The binder, a nanobody, covers a surface of a putative lumazine-binding protein from Alphaproteobacteria where a helix bearing aromatic side chains lies beside a loop that runs into a strand. All structures and binding outcomes here are predicted computationally, and none is measured.

Target sequence: MSEEDQIRTVLKDYFDGLYFGDMTRFSSAFHPACRLFTVADGTVQTIDYAPYMERCAGRKPPVESGEPQVAEIIELTVSTSDTAHARVRDAFPPRTFVNELSLAKSEGSWKIVSKLYHAFG

Starting nanobody: QLQLVESGGGLVQPGGSLRLSCEASGFSLSDYAAGWYRQAPGKQRELVAFIDNDGFTRYADSVKGRFTISRDNAKNTVYLQMNSLRPEDTAIYYCATIRLSRDFTGVPEIYWGKGTPVTVSS

The two are predicted to dock like this:
Amino acid sequence: MSEEDQIRTVLKDYFDGLYFGDMTRFSSAFHPACRLFTVADGTVQTIDYAPYMERCAGRKPPVESGEPQVAEIIELTVSTSDTAHARVRDAFPPRTFVNELSLAKSEGSWKIVSKLYHAFG
Amino acid sequence: QLQLVESGGGLVQPGGSLRLSCEASGFSLSDYAAGWYRQAPGKQRELVAFIDNDGFTRYADSVKGRFTISRDNAKNTVYLQMNSLRPEDTAIYYCATIRLSRDFTGVPEIYWGKGTPVTVSS
């Protein structure tokens, strides 16, 4: 399995975990050191891994709204043997997101270590 | 032509059972996640049960332990076994199928059935 194929498997766990609210699958895509970032009102906002996972676990997942799954890889680059970047689109209705994901290969596994996102709508 | 046809609804006494069926035509259910949603008068449509391609299931809290979703890909059909029915389960039940992305380049797709009414009344 190529590095790209391995990363695509991680991203599938990310997309499907988000869509179904499957926190085991969703969290498996992330390294626990992951931080999330966005810009709100001109200011960089940060979210640590644990509060982010708690927030996701406490929300009704997209499947409950009956919306189709939004899961698109816009760009995927395997930069080195242990670093990669993916730009992906997903949704948490009513909003959609473009996410800049940094991935690292650690202990034989690819994991998301950073998510910078923009919410539309 | 993609089509979902629900059947098995009807009138049932509290505590009774019904089995809903959703047969797909024009596509293979093996490529889709599938679920049941319901809508009572004056309420929003809500998820009842969902099963993905890999067998992960999700149930609304109100039906856990009473309802079971299953699929039979050979018959291109999804089932909802509804036991211990209550008046609060009265609604129109809709089947839906969702293509979960595997190549991440496709347009998101969801297809809805026309619904089958279920009435639980003493």
């Amino acid at each position: 399995m190529s590095e790209e194929d391995q990363i695509r498997t991680v991203l599938k766990d990310y997309f499907d975990g988000l869509y179904f609210g499957d926190m085991t699958r969703f969290s498996s895509a992330f390294h626990p050191a992951c931080r999330l970032f966005t810009v709100a009102d001109g200011t960089v906002q940060t979210i640590d891994y644990a509060p982010y996972m708690e927030r996701c676990a406490g929300r009704k997942p997209p499947v409950e709204s009956g919306e189709p799954q939004v899961a698109e890889i816009i760009e995927l680059t395997v930069s080195t043997s242990d670093t990669a970047h993916a730009r992906v689109r997903d949704a948490f209705p009513p909003r959609t997101f473009v996410n800049e994901l940094s991935l690292a290969k650690s202990e034989g596994s690819w994991k998301i270590v950073s998510k910078l996102y923009h919410a539309f709508g | 032509q993609l089509q979902l046809v629900e059947s098995g609804g009807g009138l049932v006494q509290p505590g009774g059972s019904l089995r809903l069926s959703c047969e797909a035509s024009g596509f293979s259910l093996s490529d889709y996640a599938a679920g049941w949603y319901r809508q009572a008068p004056g309420k929003q449509r809500e998820l009842v049960a969902f099963i993905d391609n890999d067998g992960f299931t999700r149930y609304a809290d109100s039906v856990k332990g009473r309802f079971t979703i299953s699929r039979d890909n050979a018959k291109n059909t999804v089932y909802l076994q509804m036991n211990s029915l209550r008046p609060e389960d009265t609604a129109i039940y809709y089947c839906a199928t969702i293509r979960l992305s595997r190549d991440f380049t496709g347009v998101p797709e969801i297809y809805w059935g026309k619904g089958t009414p279920v009435t639980v009344s003493s």

At the start, binder residues Ala33, Phe50, Asp52, Phe56 and Leu100 surround target Phe20. The binder's framework meets target Val63, Glu64 and Gly66, while its CDR3 loop follows the target from Pro68 to Ile73. Each step modifies the incumbent, the best design so far, and is judged against it.

Step 1, p.Ile110Tyr, makes a far poorer predicted binder and is dropped. In CDR3, Ile110 rests against target Pro68, but with tyrosine the nanobody cannot be placed reliably. A rigid ring may be too bulky beside this target loop.

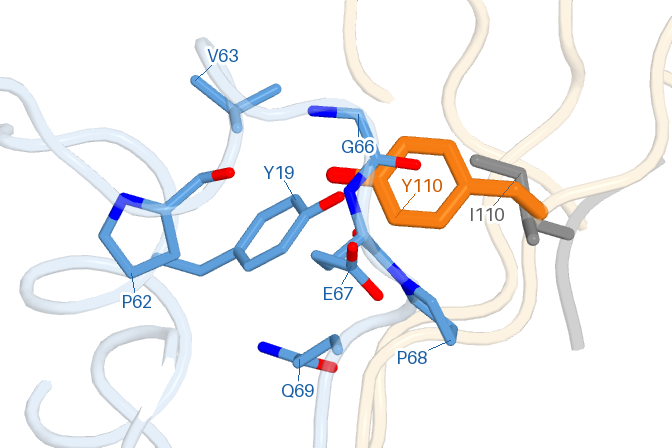
p.Ile110Tyr on the earlier pose near target Gly66, Glu67 and Pro68, with the old side chain gray, the new one orange and target residues blue. Each close-up shows one of several predicted models, with close polar atoms joined by dashes; the description keeps to bonds found in a majority of the models.

Step 2 is p.Phe104Asp, and predicted affinity is far lower. Phe104 of CDR3 lies against target Lys12, Phe15, Ala71, Glu72 and Ile73, sharing a backbone hydrogen bond with Ile73. The variant has no dependable binding mode, perhaps because a carboxylate is costly on a partly nonpolar patch that includes Glu72. The starting design stays.

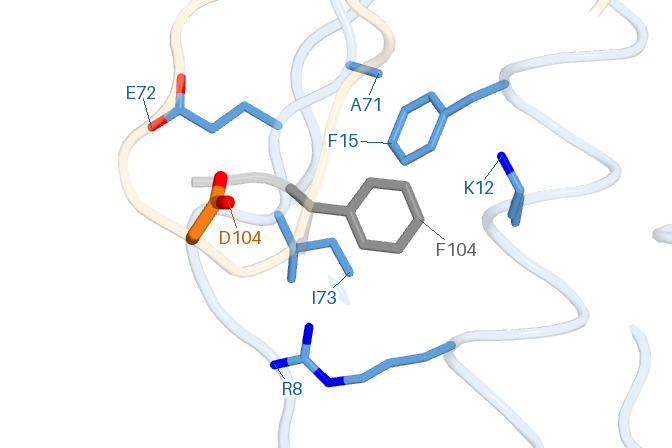
p.Phe104Asp on the earlier pose, among target Lys12, Phe15, Glu72 and Ile73.

With p.Asp52Thr, step 3 gives a better predicted binder, which becomes the incumbent. This CDR2 position keeps its contact with target Phe20 and gives up a salt bridge to target Arg25. Binder Phe56 gains contact with target Gly21, while binder Ser101 loses its backbone hydrogen bond to target Gln69. A neutral, methyl-bearing side chain plausibly suits the neighboring ring better than a charge does.

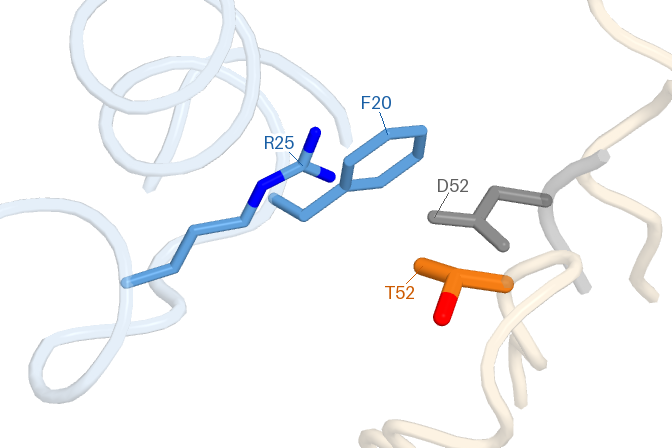
p.Asp52Thr beside target Phe20 and Arg25.

Step 4, p.Ile98Leu, leaves predicted affinity about unchanged. Ile98 of CDR3 touches target Tyr19, and leucine reaches Phe20 as well, but binder Ile110 loses contact with target Glu67. Either aliphatic isomer seems acceptable, and Ile98 is retained.

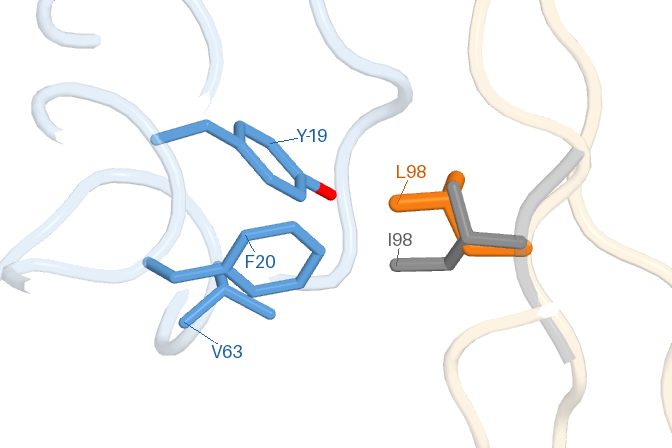
p.Ile98Leu with target Tyr19, Phe20 and Val63.

In step 5, p.Leu100Val lowers predicted affinity sharply. Leu100 is CDR3's contribution to the cluster around target Phe20, and valine leaves the complex without a trustworthy arrangement. Being shorter and branched nearer the backbone, it may fail to reach the ring. Leucine stays.

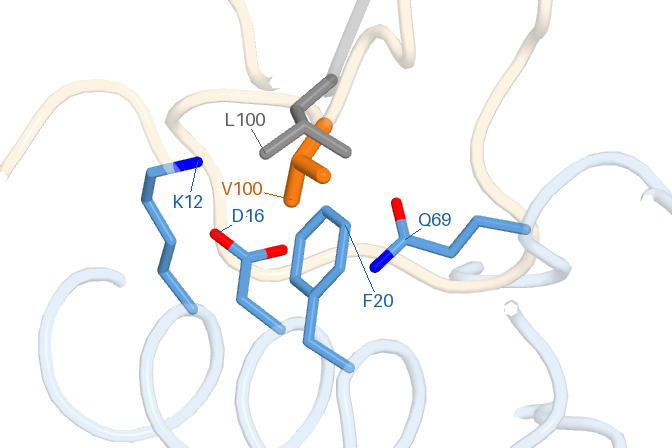
p.Leu100Val on the earlier pose, near target Asp16, Phe20 and Gln69.

Step 6 combines p.Thr52Val + p.Leu100Trp into a much poorer predicted binder, and neither substitution is kept. Both original residues touch target Phe20, whereas the variant's placement is uncertain. Crowding by tryptophan is one possible cause, but this step cannot separate it from the loss of threonine's hydroxyl.

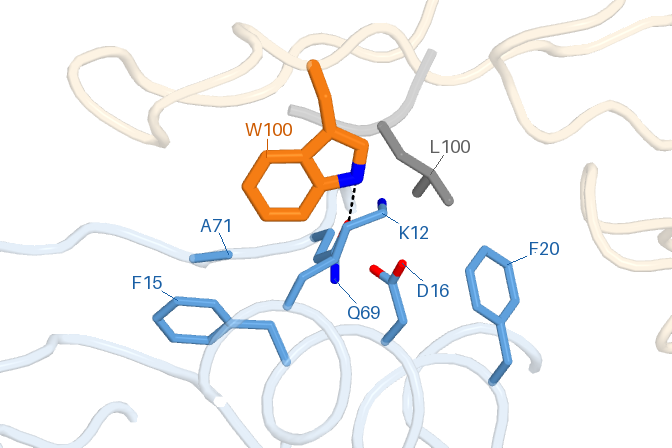
p.Leu100Trp with target Phe15, Asp16, Phe20 and Gln69.

For p.Phe56Tyr + p.Arg58Ala, step 7, predicted affinity is far lower, and the incumbent stands. In CDR2, Phe56 covers target Phe20, Gly21 and Asp22, while Arg58 lies against target Pro61 and forms a salt bridge with Glu64. No convincing complex emerges for the variant. Alanine cannot supply that charge pairing, though tyrosine's added hydroxyl could also be responsible.

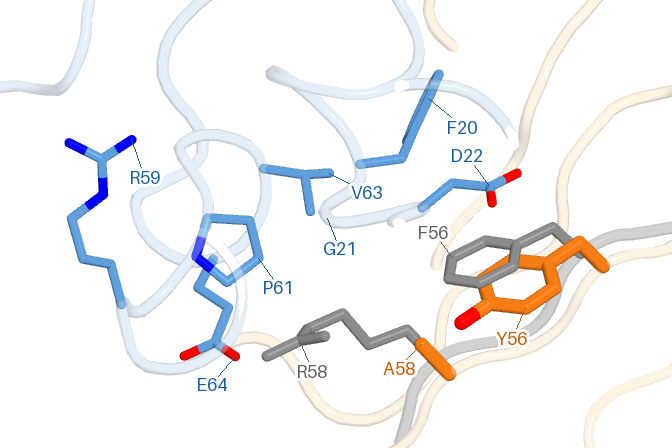
p.Phe56Tyr + p.Arg58Ala on the earlier pose, with target Phe20, Asp22, Pro61 and Glu64.

Step 8, p.Phe56Ser, yields a far poorer predicted binder and is set aside. Serine makes no lasting contact where the ring spans target Phe20 to Asp22. Binder Ser101 gains hydrogen bonds to target Gln69 and Ala71, and binder Pro108 meets target Pro68, while binder Ile110 parts from target Glu67. The gains apparently cannot replace the broad aromatic face.

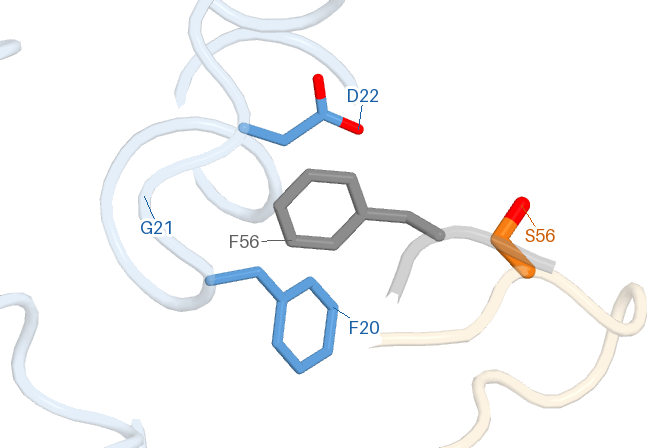
p.Phe56Ser beside target Phe20, Gly21 and Asp22.

Step 9 is p.Phe104Gly, and predicted affinity is higher, making this the incumbent. The ring's contacts with target Lys12, Phe15 and Ala71 to Ile73 disappear, and glycine forms no persistent ones. However, binder Leu100 gains target Tyr19 and Gln69, and binder Ser101 recovers its backbone hydrogen bond to Gln69. Glycine may let CDR3 settle more favorably. Since the ring is dispensable here, step 2 probably reflects what aspartate introduces, or flexibility it fails to provide.

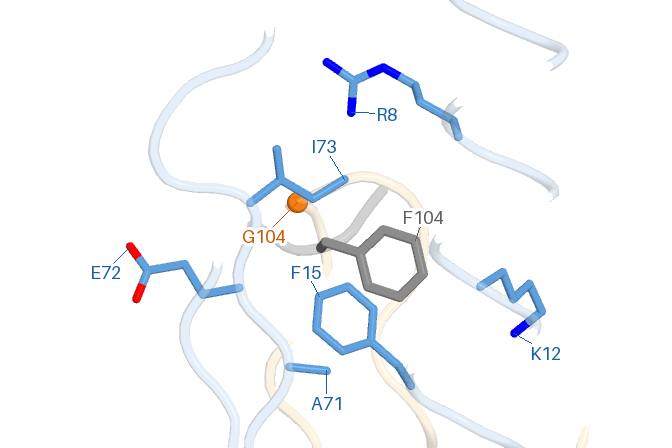
p.Phe104Gly with target Lys12, Phe15, Ala71 and Ile73.

Taken alone in step 10, p.Leu100Trp gives a much poorer predicted binder and is discarded. Leucine now touches target Tyr19, Phe20 and Gln69, but the tryptophan variant finds no reliable seat. Together with the valine result, this suggests a space that demands a particular size and shape.

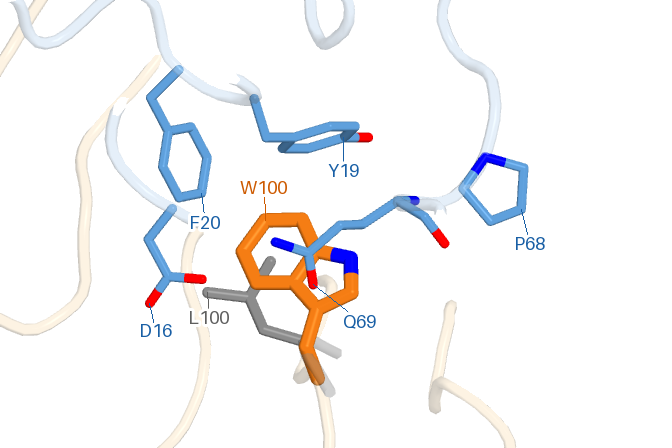
p.Leu100Trp on the earlier pose, near target Tyr19, Phe20 and Gln69.

In step 11, p.Thr52Phe + p.Asp103Tyr sends predicted affinity far lower, so both are dropped. Thr52 sits against target Phe20, and Asp103 of CDR3 only grazes target Arg8. The variant's position on the target is unresolved. Another ring might overfill the cluster around Phe20, but neither substitution is tested alone.

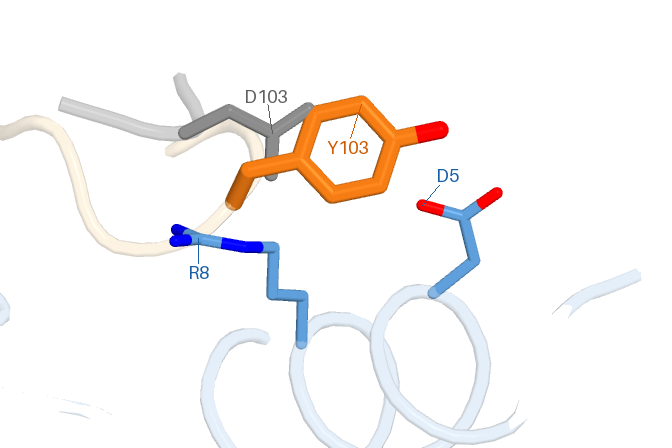
p.Asp103Tyr near target Asp5 and Arg8.

Step 12, p.Arg58Ile + p.Asp103Phe, produces a far poorer predicted binder, and the incumbent holds. Ile58 lacks arginine's contact with target Pro61 and its salt bridge to Glu64, merely brushing Phe20 and Val63. Phe103 only skims target Arg8 and Ile73. The nanobody shifts: its Leu100 loses target Tyr19 and Gln69, and its Ser101 loses a hydrogen bond to the backbone of target Ala71. A lost arginine anchor could explain the movement, although Phe103 may contribute.

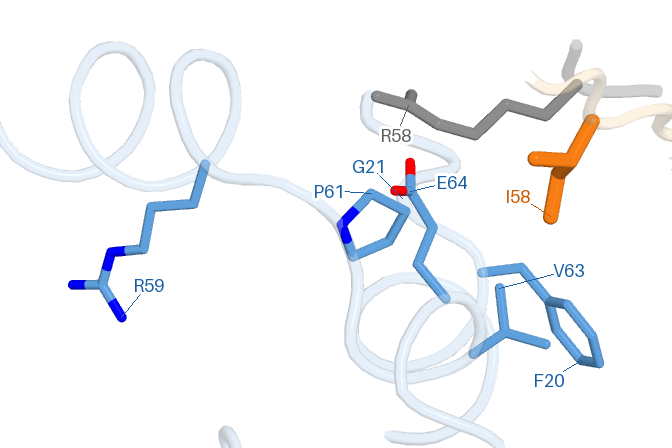
p.Arg58Ile among target Phe20, Pro61, Val63 and Glu64.

After p.Ile110Val in step 13, predicted affinity is essentially level. Isoleucine spans target Gly66, Glu67 and Pro68, whereas valine reaches only Pro68, and binder Leu100 picks up target Asp16. A smaller aliphatic residue appears tolerable, but the incumbent keeps Ile110.

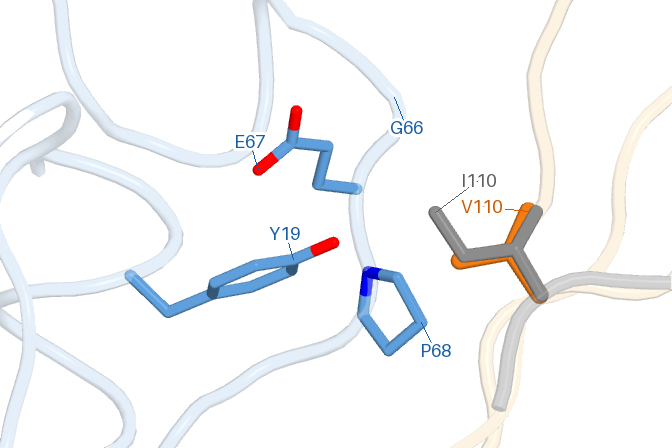
p.Ile110Val beside target Gly66, Glu67 and Pro68.

Step 14 brings p.Arg58Ile + p.Ser101Lys, a much poorer predicted binder that is not carried forward. In the incumbent, Arg58 pairs with target Glu64, while Ser101 of CDR3 nestles against target Ala71 and hydrogen bonds to it and to Gln69. The variant has no credible docked arrangement, and disruption at either site could account for that.

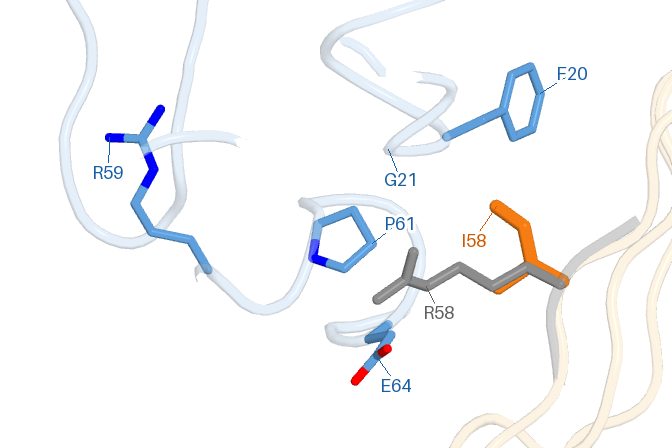
p.Arg58Ile on the earlier pose, with target Phe20, Pro61 and Glu64.

With p.Ser101Asp in step 15, predicted affinity is far lower, and serine stays. Aspartate holds no stable contact in place of serine's hydrogen bonds to target Gln69 and Ala71. A small hydroxyl can donate a hydrogen bond at close range, which a larger, charged carboxylate cannot, and that may be the difference.

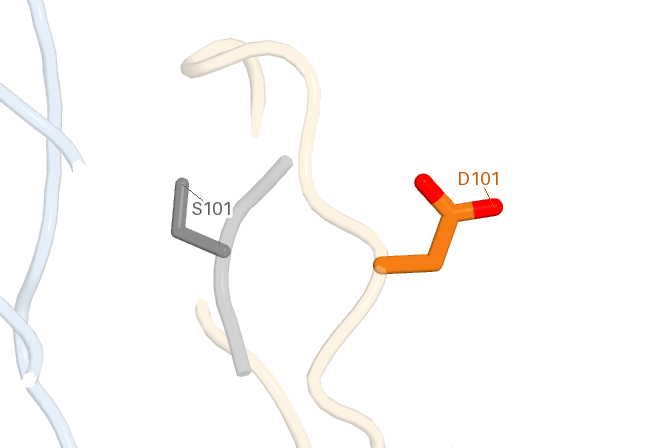
p.Ser101Asp with the old binder laid onto the new pose, and no target residue near enough to draw.

Step 16, p.Pro108Asn + p.Ile110Met, gives a better predicted binder and the new incumbent. Pro108 of CDR3 simply leans on target Gln69, whereas Asn108 hydrogen bonds to it, including backbone to backbone. Met110 keeps only target Gly66 from isoleucine's contacts. Elsewhere, binder Ile98 gains target Phe20, and the backbones of binder Ser101 and Gly106 bond to target Lys12 and Ala71, respectively. Binder Leu100 loses target Tyr19 and Gln69, and Ser101 releases Gln69. Replacing proline frees a backbone NH, which may help CDR3 pair with the target's backbone, but the credit cannot be divided between the substitutions.

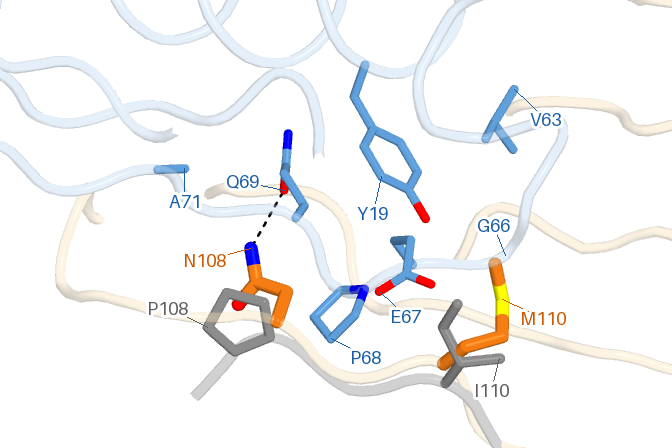
p.Pro108Asn + p.Ile110Met along target Gly66, Pro68, Gln69 and Ala71.

The best design overall carries p.Asp52Thr + p.Phe104Gly + p.Pro108Asn + p.Ile110Met. Its predicted affinity is far higher than the starting design's, and its interface is modelled with confidence.

Final nanobody: QLQLVESGGGLVQPGGSLRLSCEASGFSLSDYAAGWYRQAPGKQRELVAFITNDGFTRYADSVKGRFTISRDNAKNTVYLQMNSLRPEDTAIYYCATIRLSRDGTGVNEMYWGKGTPVTVSS

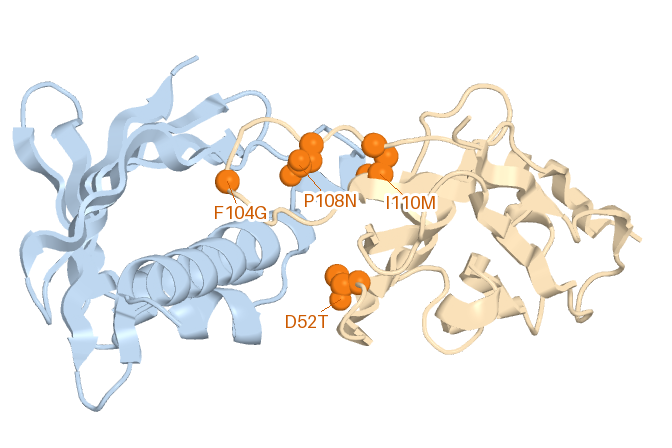
The whole final complex, with the target pale blue, the binder pale orange and side chains that differ from the start as orange spheres.

The predictions favor a close, uncharged enclosure of target Phe20, built from binder Ala33, Phe50, Thr52, Phe56, Ile98 and Leu100. Within it they prefer threonine over aspartate at 52, phenylalanine over serine at 56, and leucine over valine or tryptophan at 100, while 98 accepts isoleucine or leucine. Binder Arg58, paired with target Glu64, looks worth keeping, although it is only ever replaced alongside another residue. Framework Tyr37, Leu47 and Trp112 contact target Val63, Glu64 and Gly66 in both the starting and final designs but remain untested.

Along target Gln69 to Ile73, the predictions favor a CDR3 that pairs backbone to backbone, as binder Gly104, Gly106 and Asn108 do in the final complex. They also favor a small hydroxyl at binder position 101 and a nonaromatic hydrophobic side chain at 110. The choices to avoid in this loop, besides resizing Leu100, are aspartate at 101 or 104 and tyrosine at 110.